# Varying a nanobody against a transposon-transfer assisting protein

The target is a bacterial transposon-transfer assisting protein: MNTFTNDEINLMCIYTTGTKDGLTDALTAMREYLEPEETELRDLTDSVLEKLEALSDEDFAKLELFPDFDE

The starting nanobody, numbered sequentially along its chain, is: QVQLQESGGGLVQAGGSLRLSCAASGYASSVSVYGWYRQAPGKEREFVAAINILGYTRYADSVKGRFTISRDNAKNTVYLQMNSLKPEDTAVYYCAAITFPSLRKFSYWGQGTQVTVSS

Structures and outcomes here are computed rather than measured, and reflect how a structure prediction model rates each interface.

## 1. Ser107 to Gly

Replacing the binder's Ser107 with Gly in CDR3 weakens predicted binding. Serine lies against target Phe69 and hydrogen-bonds to its backbone, whereas glycine hardly reaches it. Other contacts shift both ways, and the gains apparently fail to compensate. The starting design remains the incumbent, the design on which the next variant is built.

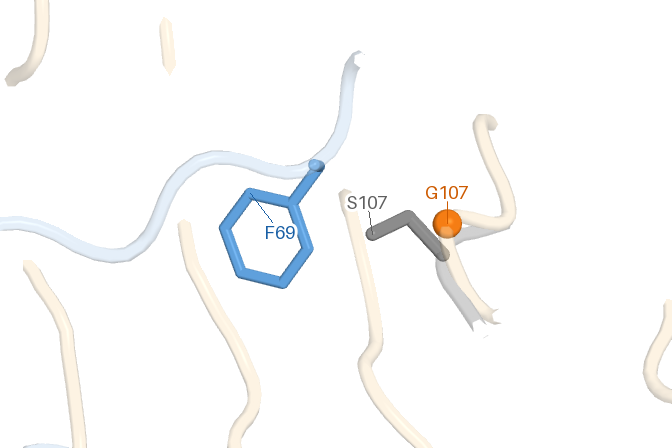
Ser107 to Gly near target Phe69, with the old binder laid onto the new pose, the old side chain gray, the new orange and target residues blue. Only one of the repeated predictions is pictured each time, with dashes for its possible hydrogen bonds; the text follows the consensus of the predictions, so the two can differ.

## 2. Tyr56 to Asn, Arg58 to Asn

With Tyr56 and Arg58 both changed to Asn in CDR2, computed binding goes down. In the incumbent, the tyrosine covers target Thr16, Thr17 and Gly18, and the arginine rests on target Phe66. The variant cannot be placed reliably, so lost packing is only a plausible explanation.

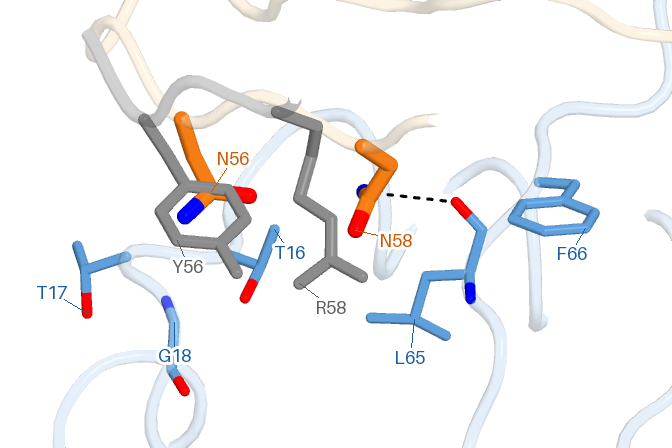
Tyr56 to Asn and Arg58 to Asn, with target Thr16, Thr17, Gly18 and Phe66.

## 3. Ile53 to Tyr, Arg58 to Ile, Ala97 to Phe

Ile53 to Tyr and Arg58 to Ile in CDR2, with Ala97 to Phe in CDR3, leave predicted binding about the same. Tyr53 adds target Tyr15 to its contacts and Ile58 adds target Leu65, while Phe97 stays peripheral. Binder Leu103, however, leaves target Leu41 and Leu44, so gains and losses may cancel. The incumbent stays.

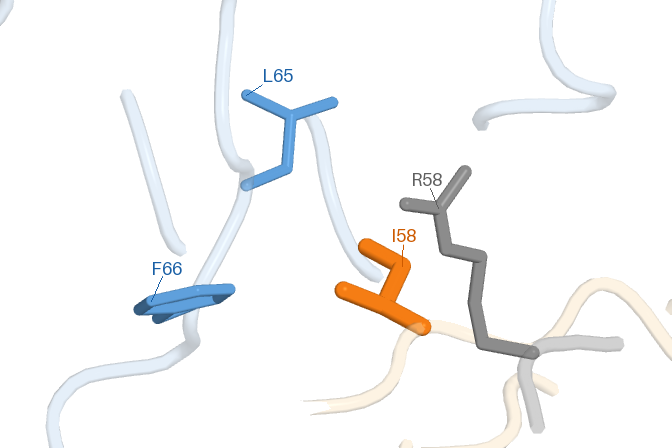
Arg58 to Ile beside target Leu65 and Phe66.

## 4. Ser107 to Ala

Ser107 to Ala is expected to reduce affinity. No dependable pose emerges to show what alanine does. Like glycine, it lacks serine's hydroxyl, which suggests that the hydrogen bond to the target's Phe69 backbone matters.

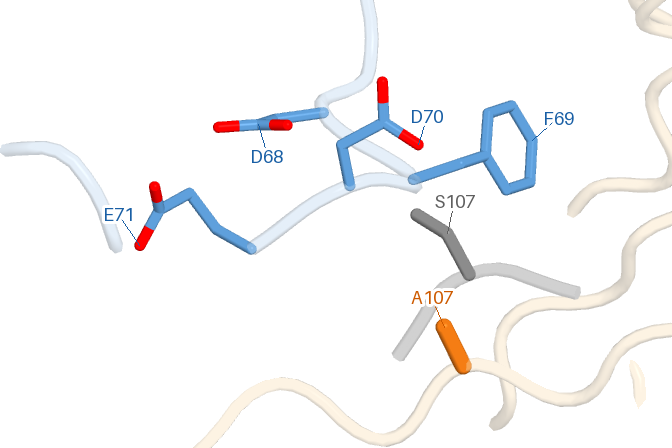
Ser107 to Ala beside target Asp68, Phe69, Asp70 and Glu71.

## 5. Gly35 to Ser, Leu54 to Gly

The variant with Gly35 to Ser in CDR1 and Leu54 to Gly in CDR2 is expected to be a weaker binder. Ser35 gains packing on target Phe69, but binder Trp109 loses its hydrogen bond to that residue's backbone. Removing the leucine side chain also gives up contact with target Tyr15. Either loss could contribute.

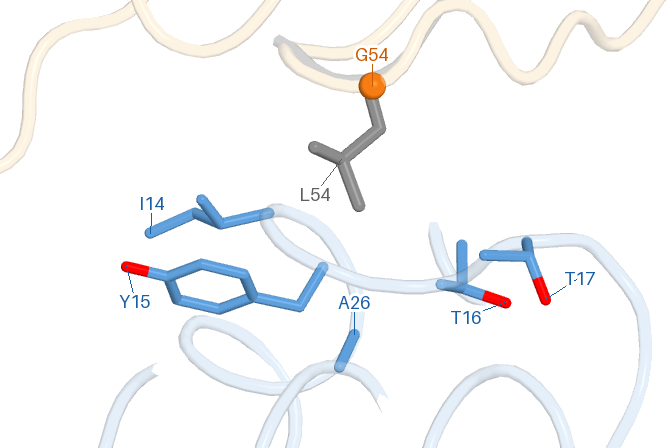
Leu54 to Gly near target Ile14, Tyr15 and Thr17.

## 6. Val33 to Trp, Leu54 to Tyr, Lys105 to Pro

Combining Val33 to Trp, Leu54 to Tyr and Lys105 to Pro, one in each CDR, makes predicted binding stronger. All three enter the incumbent. Where valine meets only target Pro67, tryptophan also reaches Phe69 and hydrogen-bonds to the Cys13 backbone, a natural job for a broad ring bearing an NH group. Tyr54 keeps target Tyr15 and adds Thr17.

Pro105 surrenders lysine's salt bridge and hydrogen bond with target Asp68. Elsewhere, binder Leu103 gains contacts with target Asn10 and Leu11, while binder Asn52 loses hydrogen bonds to target Cys13 and Ile14. The added packing may outweigh these losses, but no single replacement can take the credit.

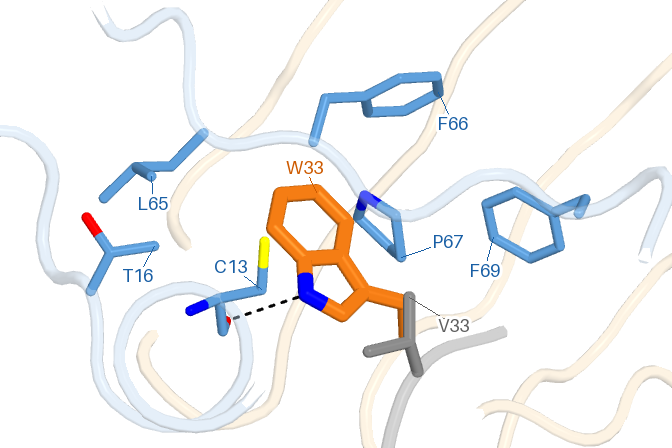
Val33 to Trp among target Cys13, Phe66, Pro67 and Phe69.

## 7. Arg58 to Asn, Phe100 to Tyr

With Arg58 to Asn in CDR2 and Phe100 to Tyr in CDR3, computed binding goes up, and both are carried forward. Asn58 still meets target Phe66. Tyr100 retains target Asn10 and Ile14 but no longer rests on Pro67. These contacts do not explain the gain. Asn58 is tolerated here, which casts suspicion on Tyr56 to Asn in variant 2.

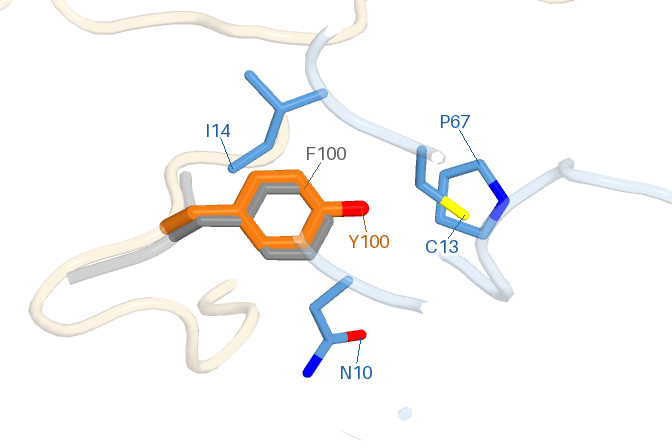
Phe100 to Tyr with target Asn10, Cys13, Ile14 and Pro67.

## 8. Ile53 to Met, Asn58 to Phe

Ile53 to Met and Asn58 to Phe, both in CDR2, give weaker predicted binding than the incumbent. Position 53 still only grazes target Ile14, and position 58 still meets target Phe66. The cost may be indirect, since binder Trp33 loses target Phe66 and binder Tyr54 loses target Ala26.

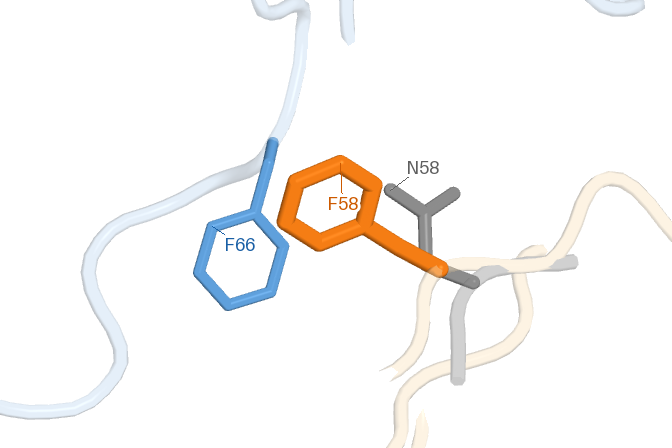
Asn58 to Phe beside target Phe66.

## 9. Pro105 to Lys

Returning Pro105 to Lys in CDR3 leaves computed binding essentially unchanged, and the incumbent keeps proline. Lysine regains the hydrogen bond to the target's Asp68 backbone, though not its earlier salt bridge, while binder Arg104 loses a salt bridge with target Asp7. Proline, which makes little contact, is therefore unlikely to be the main source of the gain in variant 6.

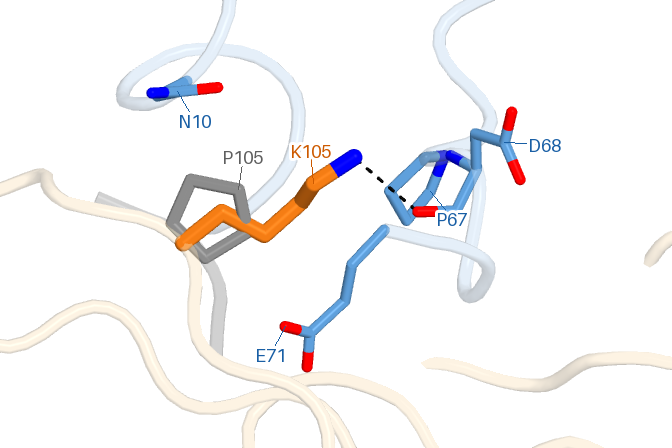
Pro105 to Lys near target Asn10, Pro67, Asp68 and Glu71.

## 10. Ala50 to Gly, Ile98 to Pro

Ala50 to Gly in CDR2 and Ile98 to Pro in CDR3 are together expected to reduce affinity greatly. Glycine forfeits alanine's packing against target Phe66 and Phe69, and proline keeps target Phe69 but loses Pro67. Binder Trp33 also loses its hydrogen bond to target Cys13. Both replacements thin the cover over a hydrophobic target loop, a likely reason for the drop.

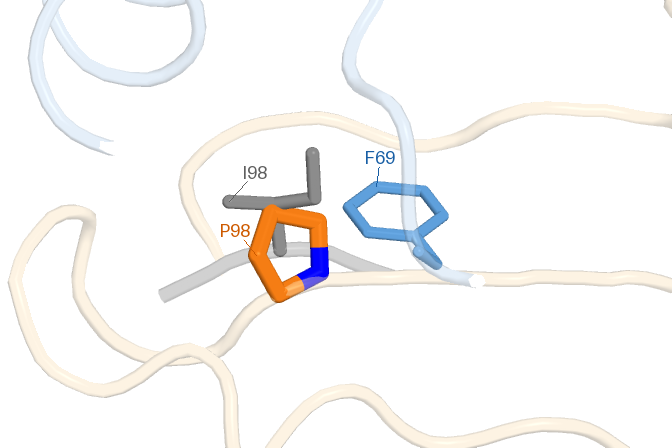
Ile98 to Pro beside target Phe69, with the old binder laid onto the new pose.

## 11. Asn52 to Ile, Tyr54 to Asn, Tyr100 to Ser

After Asn52 to Ile and Tyr54 to Asn in CDR2, plus Tyr100 to Ser in CDR3, predicted binding is far weaker. The new pose is too uncertain to interpret. Chemically, isoleucine's side chain cannot reproduce the hydrogen bond to the target's Thr16 backbone, and small polar residues probably cannot replace the rings lying on target Tyr15 and Ile14.

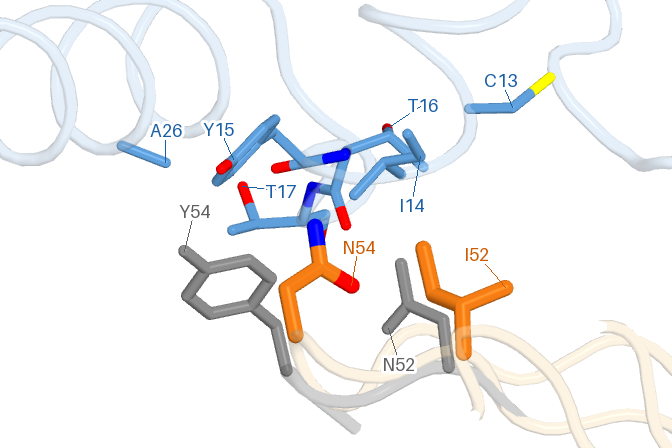
Tyr54 to Asn and Asn52 to Ile near target Ile14, Tyr15, Thr16 and Thr17, with the variant laid onto the earlier pose.

## 12. Tyr54 to Met

Tyr54 to Met alone is expected to enhance affinity, and this variant becomes the incumbent. Methionine touches the same target residues as tyrosine: Tyr15, Thr17 and Ala26. The difference appears at target Ile14, where binder Ser32 and Ile53 now pack and binder Asn52 regains a hydrogen bond to the backbone. A slimmer, flexible side chain may let CDR2 settle more closely.

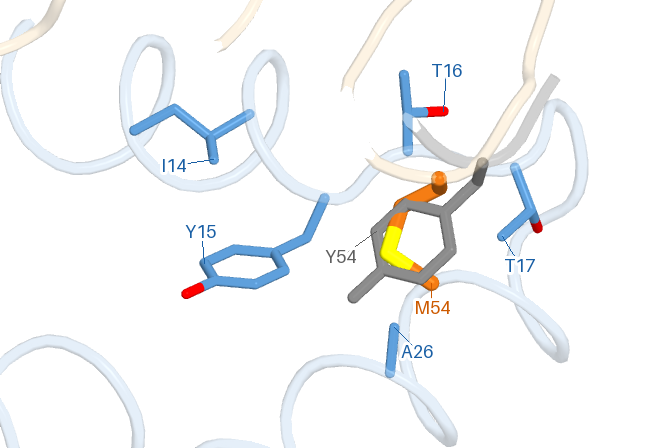
Tyr54 to Met among target Ile14, Tyr15, Thr17 and Ala26.

## 13. Asn58 to Phe, Leu103 to Trp

Pairing Asn58 to Phe in CDR2 with Leu103 to Trp in CDR3 sends computed binding sharply down. Phe58 adds target Leu65, and Trp103 trades target Asp7 for Ile14, Leu41 and Leu44. Yet binder Trp33 and Ala50 both lose target Phe66. The larger rings may gain their own contacts at the expense of the surrounding fit.

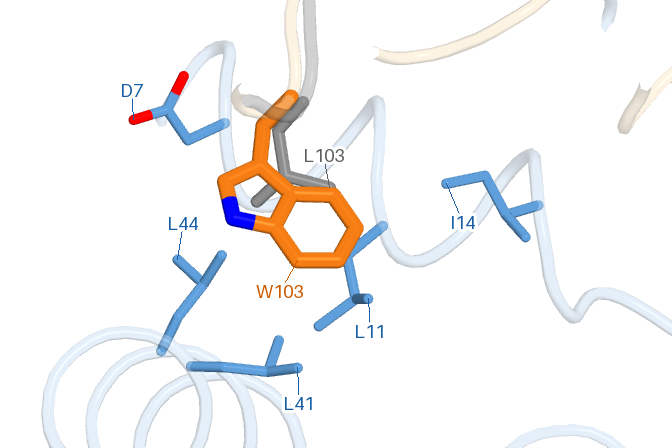
Leu103 to Trp among target Asp7, Leu11, Ile14, Leu41 and Leu44.

## 14. Tyr56 to Lys, Asn58 to Tyr

With Tyr56 to Lys and Asn58 to Tyr in CDR2, the nanobody is expected to be a much weaker binder. Lys56 keeps target Thr16 and Gly18 but misses Thr17. Tyr58 adds a hydrogen bond to the target's Leu65 backbone and packing on Pro67. Binder Trp33 again loses target Phe66, hinting that a ring at binder position 58 competes for it.

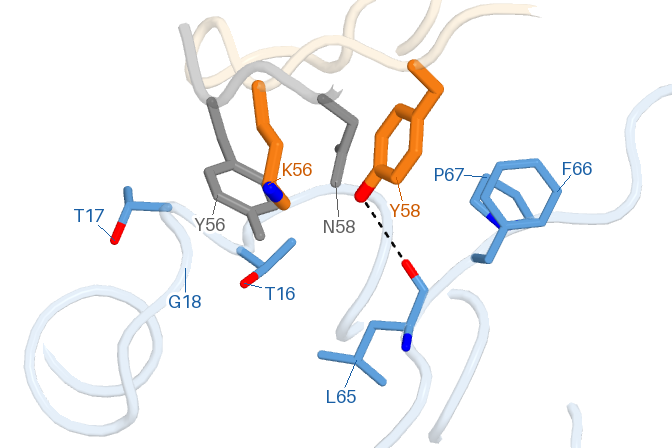
Tyr56 to Lys and Asn58 to Tyr, with target Thr16 through Gly18 and Leu65 through Pro67.

## 15. Ser32 to Leu, Leu103 to Phe, Ser107 to Tyr

Ser32 to Leu in CDR1, with Leu103 to Phe and Ser107 to Tyr in CDR3, makes predicted binding much weaker. Leu32 stays on target Ile14, and Phe103 reaches the same patch as tryptophan does. Tyr107 hydrogen-bonds to the target backbone at Asp68 instead of Phe69 and Glu71. Binder Trp33 loses target Phe66 and Phe69, so the combined bulk may disturb the central packing.

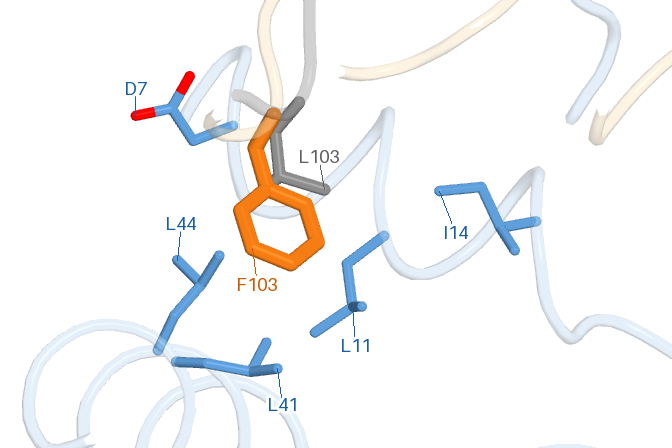
Leu103 to Phe among target Asp7, Leu11, Ile14, Leu41 and Leu44.

## 16. Tyr34 to Leu, Tyr56 to Pro

When Tyr34 to Leu in CDR1 accompanies Tyr56 to Pro in CDR2, computed binding falls steeply. No trustworthy arrangement of the complex results. Proline removes the ring covering target Thr16 through Gly18 and constrains the binder's backbone. Tyr34 scarcely meets the target, although replacing it could affect the nanobody's own structure.

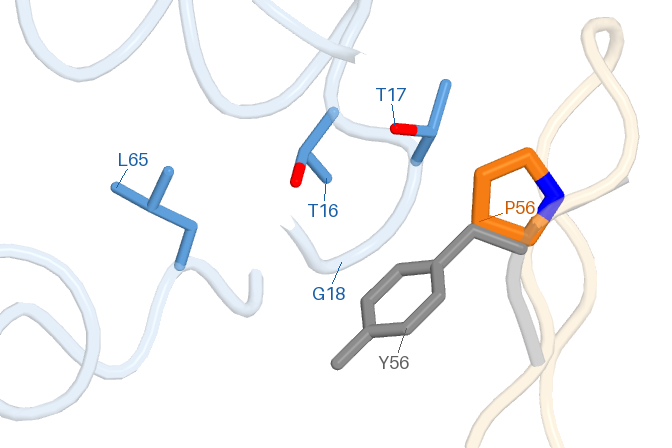
Tyr56 to Pro near target Thr16, Thr17 and Gly18, with the variant laid onto the earlier pose.

## 17. Arg104 to Gln

Arg104 to Gln in CDR3 is expected to leave affinity about where it is. The salt bridge with target Asp7 becomes a hydrogen bond, suggesting that a neutral polar partner suffices here. The incumbent retains arginine.

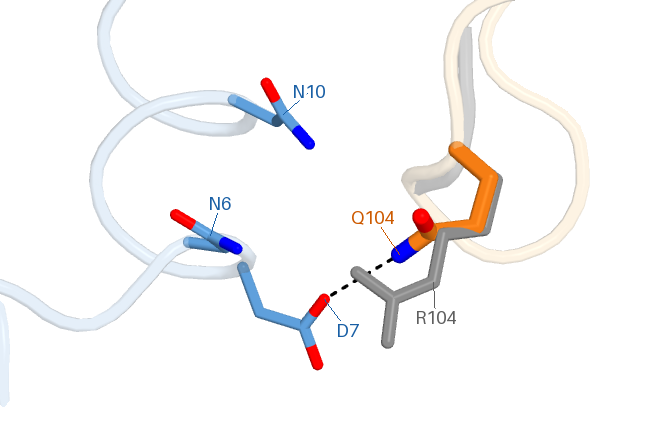
Arg104 to Gln beside target Asn6, Asp7 and Asn10.

## 18. Tyr56 to Asn, Ile98 to Leu

Tyr56 to Asn in CDR2 and Ile98 to Leu in CDR3 lower computed binding. Leu98 preserves the contacts with target Pro67 and Phe69, while the shorter Asn56 keeps target Thr16 and Thr17 but falls short of Gly18. That loss fits the other variants at position 56, though leucine's different shape may also count.

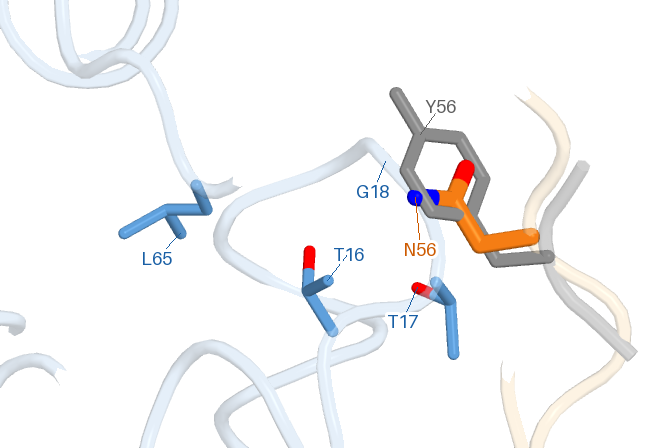
Tyr56 to Asn near target Thr16, Thr17, Gly18 and Leu65.

## What this target wants from a binder

The best design overall is variant 12, with far stronger predicted binding than the start. It carries Val33 to Trp, Leu54 to Met, Arg58 to Asn, Phe100 to Tyr and Lys105 to Pro.

Its sequence is: QVQLQESGGGLVQAGGSLRLSCAASGYASSVSWYGWYRQAPGKEREFVAAINIMGYTNYADSVKGRFTISRDNAKNTVYLQMNSLKPEDTAVYYCAAITYPSLRPFSYWGQGTQVTVSS

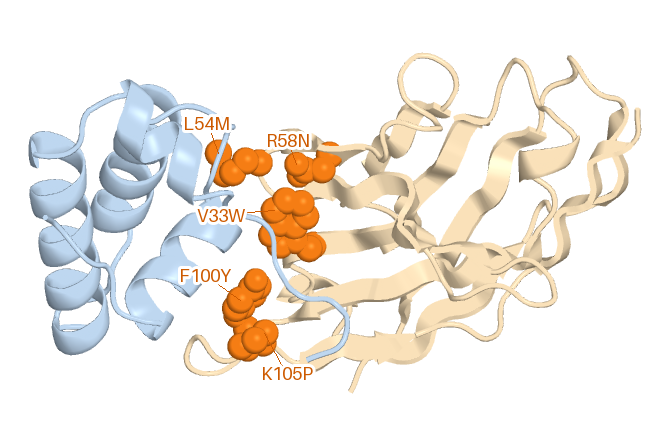
The final complex, with the target pale blue, the binder pale orange and side chains that differ from the start as orange spheres.

The predictions favor close hydrophobic packing around the target's Phe66, Pro67 and Phe69, supplied by binder Trp33, Ala50, Ala96 and Ile98 and the framework rings Tyr37, Phe47 and Trp109. Alongside these, binder Arg45 pairs with target Asp70, and a small hydroxyl side chain at binder position 107 bonds to the target backbone.

Along target Asn10 through Gly18, they favor a binder with a hydrogen-bonding Asn52, a flexible hydrophobic Met54, and tyrosines at 56 and 100. Single replacements support Met54 and Ser107 directly, while the other preferences rest on contacts or combined changes. Binder position 104 accepts Arg or Gln, and 105 accepts Pro or Lys.

The predictions disfavor variants that strip away this packing, give up Tyr56, or put aromatic rings at binder positions 58 or 103. Extra contacts from a larger side chain appear to be a poor trade when binder Trp33 loses its hold on target Phe66.